# Shaping a minibinder against an AsnC family regulator

Our target is a probable transcriptional regulator of the AsnC family, from the Terrabacteria group, and we may be looking at just one domain of it. The site spans the face and edge of a beta sheet, a neighbouring helix, and the chain's C-terminal tail.

Here is the target: MITAFVLIRPRGNRVQALGEAIAELPQVAEVYSVTGPYDLVALVRLKDVEELDDVVTQGILSLEGVERTETLLAFRAYPRRLLDQGFALGQG

And here is the starting minibinder, 94 residues long: SREERIEREVQRRVEALARRFANGELSNREFASRVIAVARELYSAAIQKAMLLVEMADLAREAGNRELARQFSRGKRQVFAEAGGGAFFPKPPQ

The predicted pose of the binder on its target:
């Protein structure tokens, strides 16, 4: 599983309509409006990186009123063994 | 770079908290609260804070700790709410 945030800048007054339309896309788990150079952020979950081009190009950029996008992939390296051990203890 | 230094410090702080959590010193809620506090202290942008919390929620879910995953997911939503009114667009029923 690959997790990404796609940052979306809507044209004009399209923020609400685009937020709703983006949330309908199968690969999009959540959509938020935020302050900054982009007004919308989509949390996207993918089986592989090729699906990212499908969701961004065919899903999001094809919607009326999308001015531009930027994609941020989740690649932070944490000590997985230590985290897995702690998470299991909390279950126990 | 400055961004790289921030990422290293976040990683160091999260690793230290994870050791305490693994030793049973912190509950799920305490661990999540402290990781969220690290994100809020060290990152300036909402997206950077939220990315850490999404990654932690995913790790918790993979480990089967659904409570911890919910705590991190709640923190992510709160980060977005604080960043600009944070309207949430719910996914329609499928």

Every structure and binding effect we discuss is computed, not measured. Each trial alters the working design, meaning the best one so far.

## The tail and the sheet edge

In trial 1, E15R, F31Q, A83G and F88L modify the binder, and its predicted affinity falls sharply. Beforehand, binder Glu15 and Phe31 rest on Pro79 and Phe87 of the target's tail. The binder's Ala83 backbone hydrogen-bonds to target Thr35, and its Phe88 covers target Glu30 and Tyr32. Giving up aromatic surface may hurt, but the variant cannot be placed reliably, so its contacts are unknown.

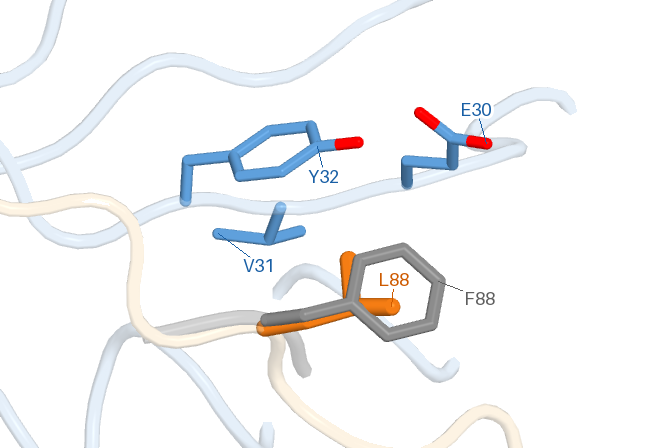
F88L beside target Glu30, Val31 and Tyr32, with the old side chain gray, the new one orange and target residues blue. In every panel, a dashed line is a polar contact in that particular model; the text counts only contacts that most of the models share.

The L52I, E55V, A63I and P92L variant of trial 2 is predicted to underperform the working design badly. In binder helix 3, Leu52 and Ala63 touch target Tyr78 and Phe87, while the binder's Glu55 bonds to the tail backbone and pairs with target Arg76. Binder Pro92 meets target Glu24. No dependable pose emerges, and these beta-branched replacements may strain the helix.

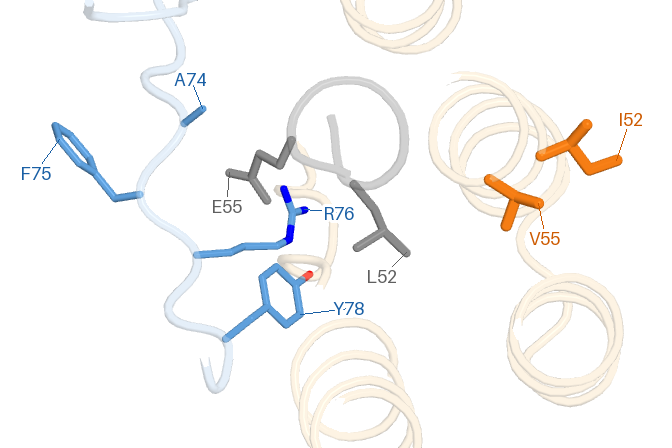
E55V and L52I, overlaid on the earlier pose, near target Ala74, Phe75, Arg76 and Tyr78.

Trial 3 tries L52R, L68R, F88M and K91E on the target: a large predicted impairment. Charges replace binder leucines that lie against target Tyr78 and Phe87. Glutamate also cannot donate the hydrogen bonds that binder Lys91 gives the backbone of target Ala23, Leu25 and Val28. Either change could matter, though the new arrangement is unresolved.

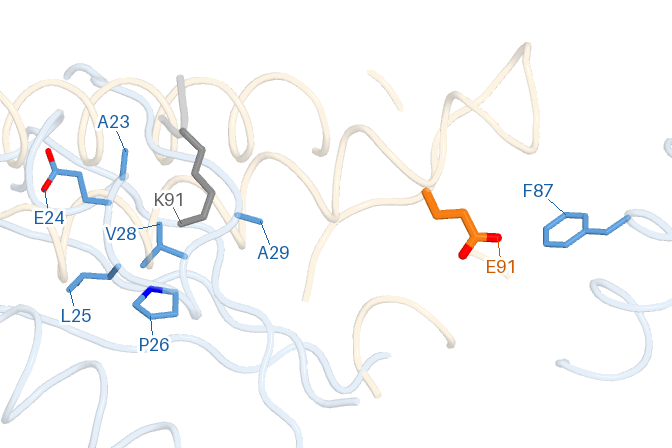
K91E, overlaid on the earlier pose, near target Ala23, Leu25 and Val28.

## The sheet face and its surroundings

Once trial 4 introduces Q11T, F80D, G84Y and F88N, we expect a weaker binder. Binder Phe80 covers target Phe5, Tyr32 and Val34. Aspartate there hydrogen-bonds to Tyr32 but sits near the target's negative Glu30, plausibly a poor exchange. Binder Thr11 trades a bond to target Ala77 for contact with Tyr78. The binder's Asn88 keeps only target Tyr32, and its Tyr84 gains target Tyr32 and Val34 without rescuing the set.

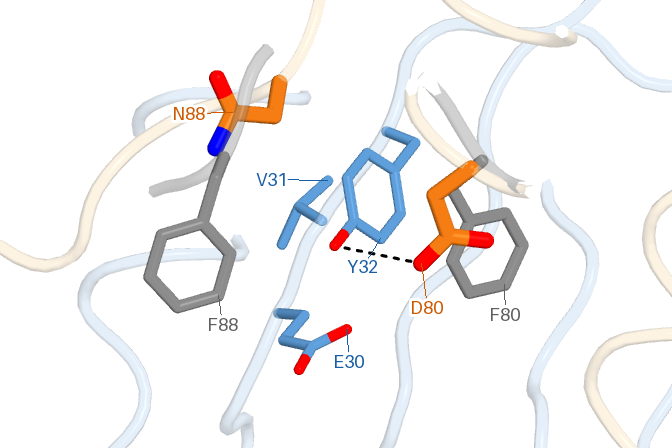
F80D and F88N near target Glu30, Val31 and Tyr32, with the old binder overlaid on the new pose.

Trial 5 modifies the binder through A63S, K76M and F88I, and its predicted affinity rises. In binder helix 4, Lys76 forms a salt bridge with target Glu30, whereas methionine lies against target Phe5 and Leu43. A flexible, oily side chain probably suits that nonpolar patch, although we cannot credit it alone. Binder Ser63 lets go of target Phe87, and binder Ile88 retains target Tyr32. All three substitutions enter the working design.

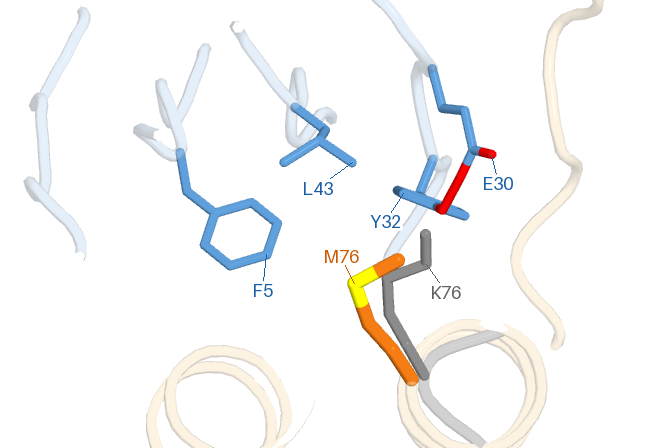
K76M among target Phe5, Glu30, Tyr32 and Leu43.

With A22E, Y43V, Q48E and L52D, trial 6 falls far short of the working design in predicted binding. Binder Ala22 and Tyr43 have little contact to lose, and its Gln48 bonds to target Arg76 through the backbone. Binder Leu52, however, leans on target Tyr78, where a short, charged aspartate seems ill suited. There is no trustworthy pose to check this against.

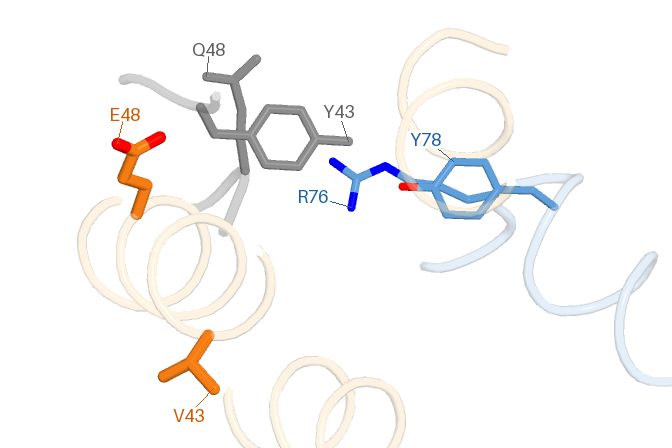
Y43V and Q48E, overlaid on the earlier pose, near target Arg76 and Tyr78.

Trial 7 brings I47F, D58E, F80I and P92L: probable impairment, and a large one. Binder Ile47 fits against target Phe5, Leu7 and Leu72, with binder Phe80 on the same sheet. The binder's Asp58 engages target Thr3 and Arg45, and its Pro92 touches target Glu24. The substitutions broadly preserve chemistry, so shape may be the problem, but the variant's placement is uncertain.

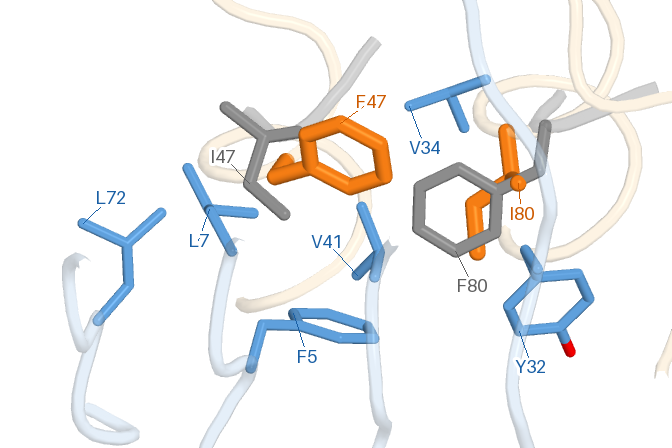
I47F and F80I with target Phe5, Leu7, Tyr32, Val34, Val41 and Leu72.

Once Q11R, E55Q, F80L and F89A arrive in trial 8, the design is predicted to bind far more tightly. Binder Arg11 keeps target Tyr78 and bonds to the Ala77 backbone, while binder Leu80 still covers target Phe5 and Tyr32. Yet binder Gln55 loses the salt bridge to target Arg76, and binder Ala89 gives up phenylalanine's broad contact with the target's helix and sheet edge.

The pose also shifts, bringing binder Glu15, Arg77 and Ala83 against target Tyr78, Glu30 and Val34, respectively. Perhaps the binder sits better overall, but the contacts alone do not explain so large a gain. We carry all four substitutions forward.

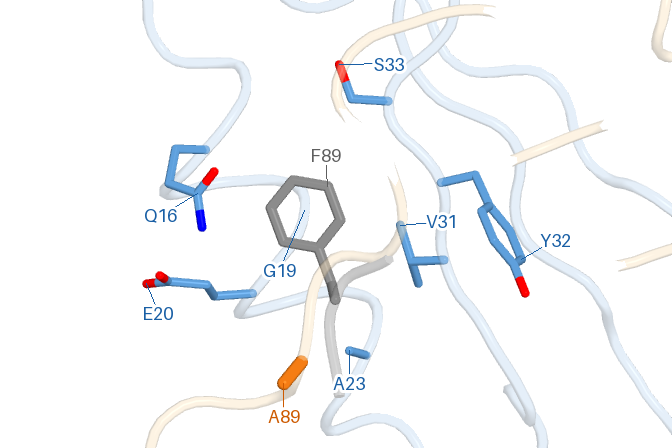
F89A beside target Gln16, Gly19, Glu20, Ala23 and Val31.

## The helices along the tail

Through R19A, A50V and L59A, trial 9 alters the binder, and its computed affinity drops steeply. Binder Arg19 has no steady partner, but its Ala50 sits against target Phe5, and its Leu59 against target Arg80, Leu82 and Leu83. Without a reliable pose, we can only suspect crowding at position 50 and a gap at 59.

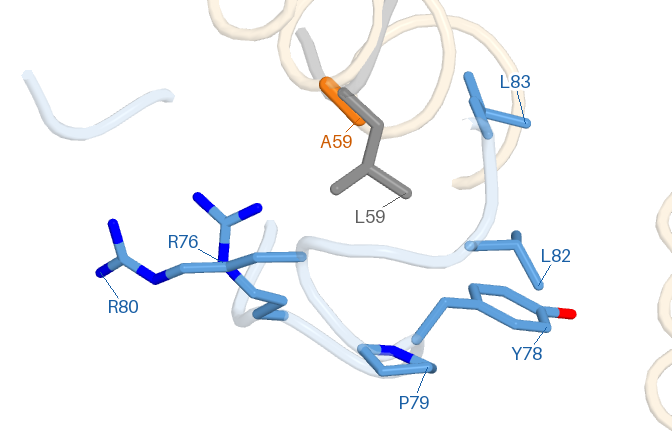
L59A, overlaid on the earlier pose, near target Arg80, Leu82 and Leu83.

The A22P, A50M, R61E and K91R variant of trial 10 is expected to trail the working design by a long way. Reversing binder Arg61's charge looks attractive beside target Arg45. However, proline may distort helix 1 where binder Ala22 bonds to target Gly86, and methionine may crowd target Phe5. Binder Lys91 starts against target Glu20, and none of the new contacts can be established.

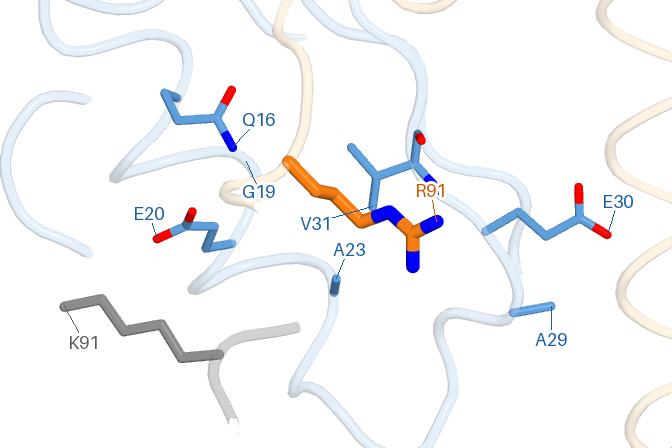
K91R, overlaid on the earlier pose, near target Glu20, Ala23 and Glu30.

Trial 11 puts V14D, E15Q, A60F and P90A on the target: a severe predicted setback. Binder positions 14 and 15 both lose their packing against target Tyr78, and binder Arg11 loses its bond to target Ala77. Binder Gln15, Phe60 and Ala90 do reach target Leu82, Leu83 and Glu30, respectively, but that may be poor compensation for loosening helix 1.

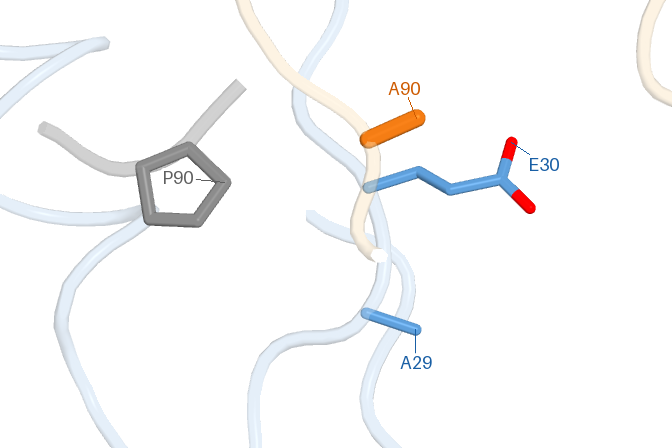
P90A near target Ala29 and Glu30, with the old binder overlaid on the new pose.

Once E15F, V54Q, L59V and K91Y are introduced in trial 12, modelled binding becomes much weaker. Binder Phe15 adds target Leu82, but binder Val59 touches target Pro79 in place of Arg80, Leu82 and Leu83. Binder Gln54 brings a polar group toward target Phe5, which binder Leu80 leaves, and binder Tyr91 only grazes the target's helix. Poorer nonpolar packing is a plausible cause.

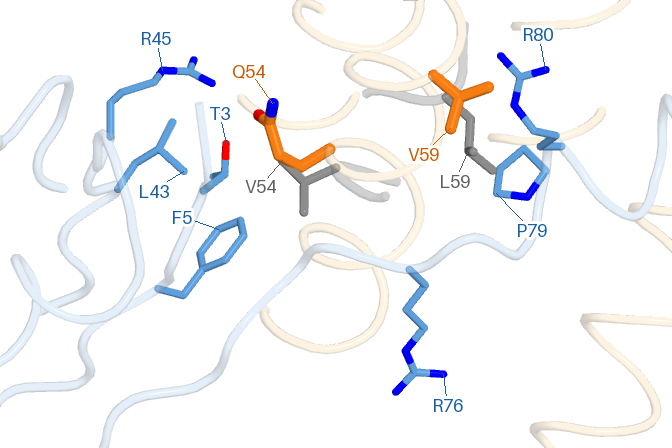
L59V and V54Q with target Thr3, Phe5, Leu43, Pro79 and Arg80.

In trial 13, A22L, L59R, R77H and A83P change the binder, and predicted affinity plunges. Arginine at binder position 59 would face target Arg80, a like charge. Histidine probably cannot keep binder Arg77's salt bridge to target Glu30, and proline could disturb binder Ala83's backbone bonding to target Thr35. These remain guesses, since no clear pose forms.

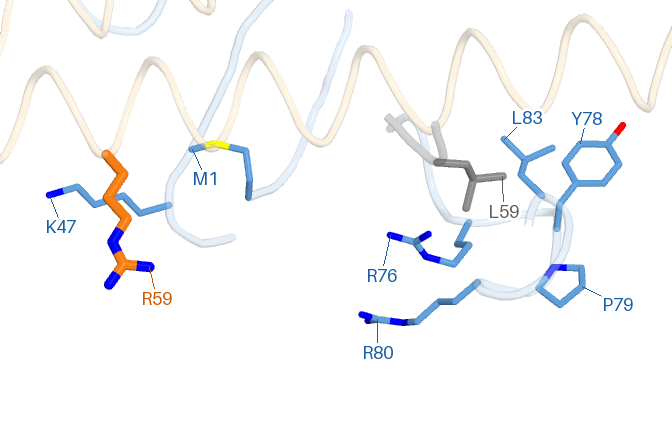
L59R, overlaid on the earlier pose, near target Arg76, Pro79, Arg80 and Leu83.

Trial 14's variant, E15W, F21Y, L59V and E62A, greatly underperforms the working design in predicted binding. Binder Glu15 and Phe21, which meet target Tyr78 and Gln85, both grow. Binder Leu59 shortens, and its neighbour Glu62 loses the charge that pairs with target Arg76. The hold on the tail may suffer, though the new contacts are undetermined.

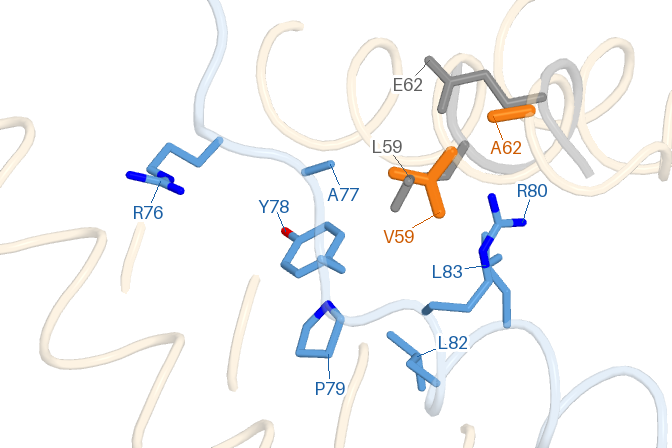
L59V and E62A beside target Arg76, Arg80, Leu82 and Leu83.

For F21M, F31Y, E62H and G85K in trial 15, the prediction is strong impairment. Binder His62 loses the salt bridge to target Arg76, binder Tyr31 leaves target Leu83, and binder Met21 drops the bond to target Gln85. The binder's Val14 and Glu15 also slip off target Tyr78. Binder Lys85 keeps its backbone pairing with target Ser33, so the damage appears to lie along the tail.

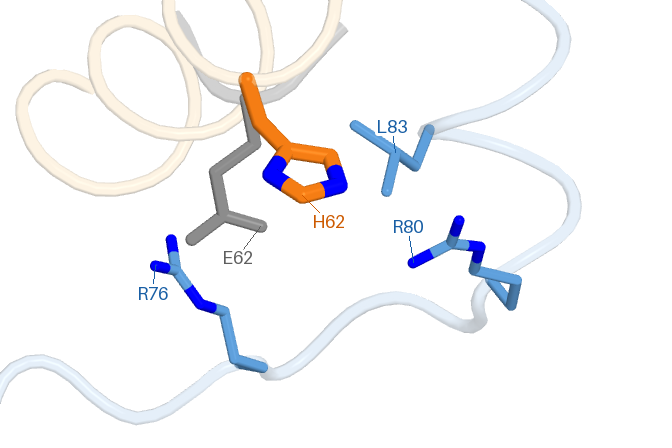
E62H with target Arg76, Arg80 and Leu83.

## The binder's strand and first helix

Once F21W, A69S, A87P and P90I go in for trial 16, we have a predicted tighter binder. Binder Trp21 keeps the backbone bond to target Gln85 and adds packing against that residue and Leu83. Binder Pro87 stays on target Tyr32, position 90 moves from target Ala23 and Glu24 to Glu30, and binder Ser69 has no lasting contact.

Nearby, binder Ala89 and Lys91 gain hydrogen bonds to the backbone of target Val31 and Ala23. Both the larger ring and a better-seated strand may contribute. All four substitutions join the working design.

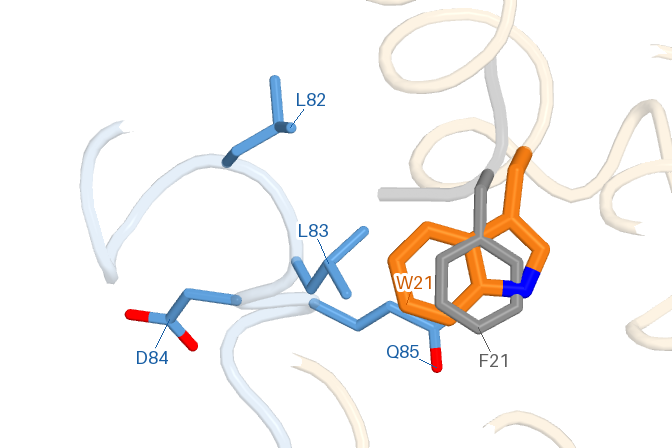
F21W beside target Leu82, Leu83, Asp84 and Gln85.

Trial 17 modifies the binder through A18P, G85D, I88V and A89V, and its predicted affinity falls heavily. Binder Asp85, Val88 and Val89 all keep their backbone pairing. Val88 loses target Gln16 and Glu20, while Val89 picks up target Glu20 and Ala23. Binder Pro18 leaves target Leu82, and binder Arg11 and Val14 release target Tyr78, suggesting that proline disturbs helix 1.

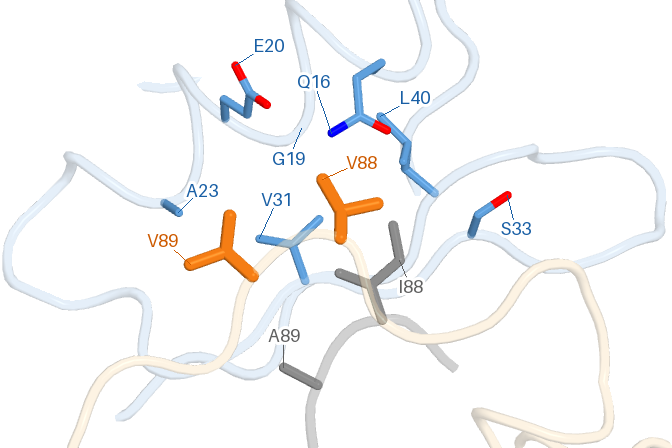
I88V and A89V with target Gln16, Glu20, Ala23, Val31 and Ser33.

## The whole interface

The best design comes from trial 16 and includes the substitutions of trials 5 and 8. Its interface is modelled with confidence, and it is predicted to bind far better than the starting design.

Here is its sequence: SREERIEREVRRRVEALARRWANGELSNREFASRVIAVARELYSAAIQKAMLLVQMADLARESGNRELSRQFSRGMRQVLAEAGGGPIAIKPPQ

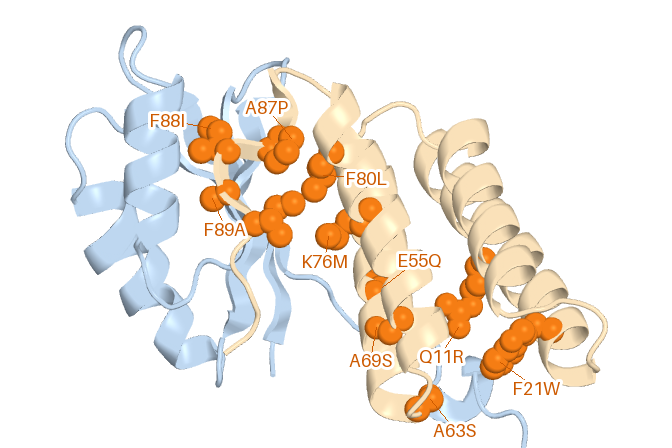
The final complex, with the target pale blue, the binder pale orange and side chains that differ from the start as orange spheres.

So what does this target want? Substitutions always come in groups here, so preferences at single positions are inferences. On the sheet face, the predictions favor nonpolar cover for target Phe5: binder Ile47, Met51, Val54, Met76 and Leu80, with a small Ala50. At the rim, binder Asp58 and Arg77 complement the charges of target Arg45 and Glu30.

Along the tail, they favor binder Arg11, Val14 and Leu52 around target Tyr78, and the bulky, hydrophobic Trp21, Phe31 and Leu59 against target Leu83. An acidic binder Glu62 answers target Arg76 and Arg80. At the sheet edge, they favor a strand pairing with target Val31 and Ser33, with binder Ile88 tucked against the helix and binder Lys91 bonding to the backbone beyond it.

The predictions argue against putting charges on the nonpolar patches, shortening binder Leu59, enlarging its Ala50, or placing proline in its helices.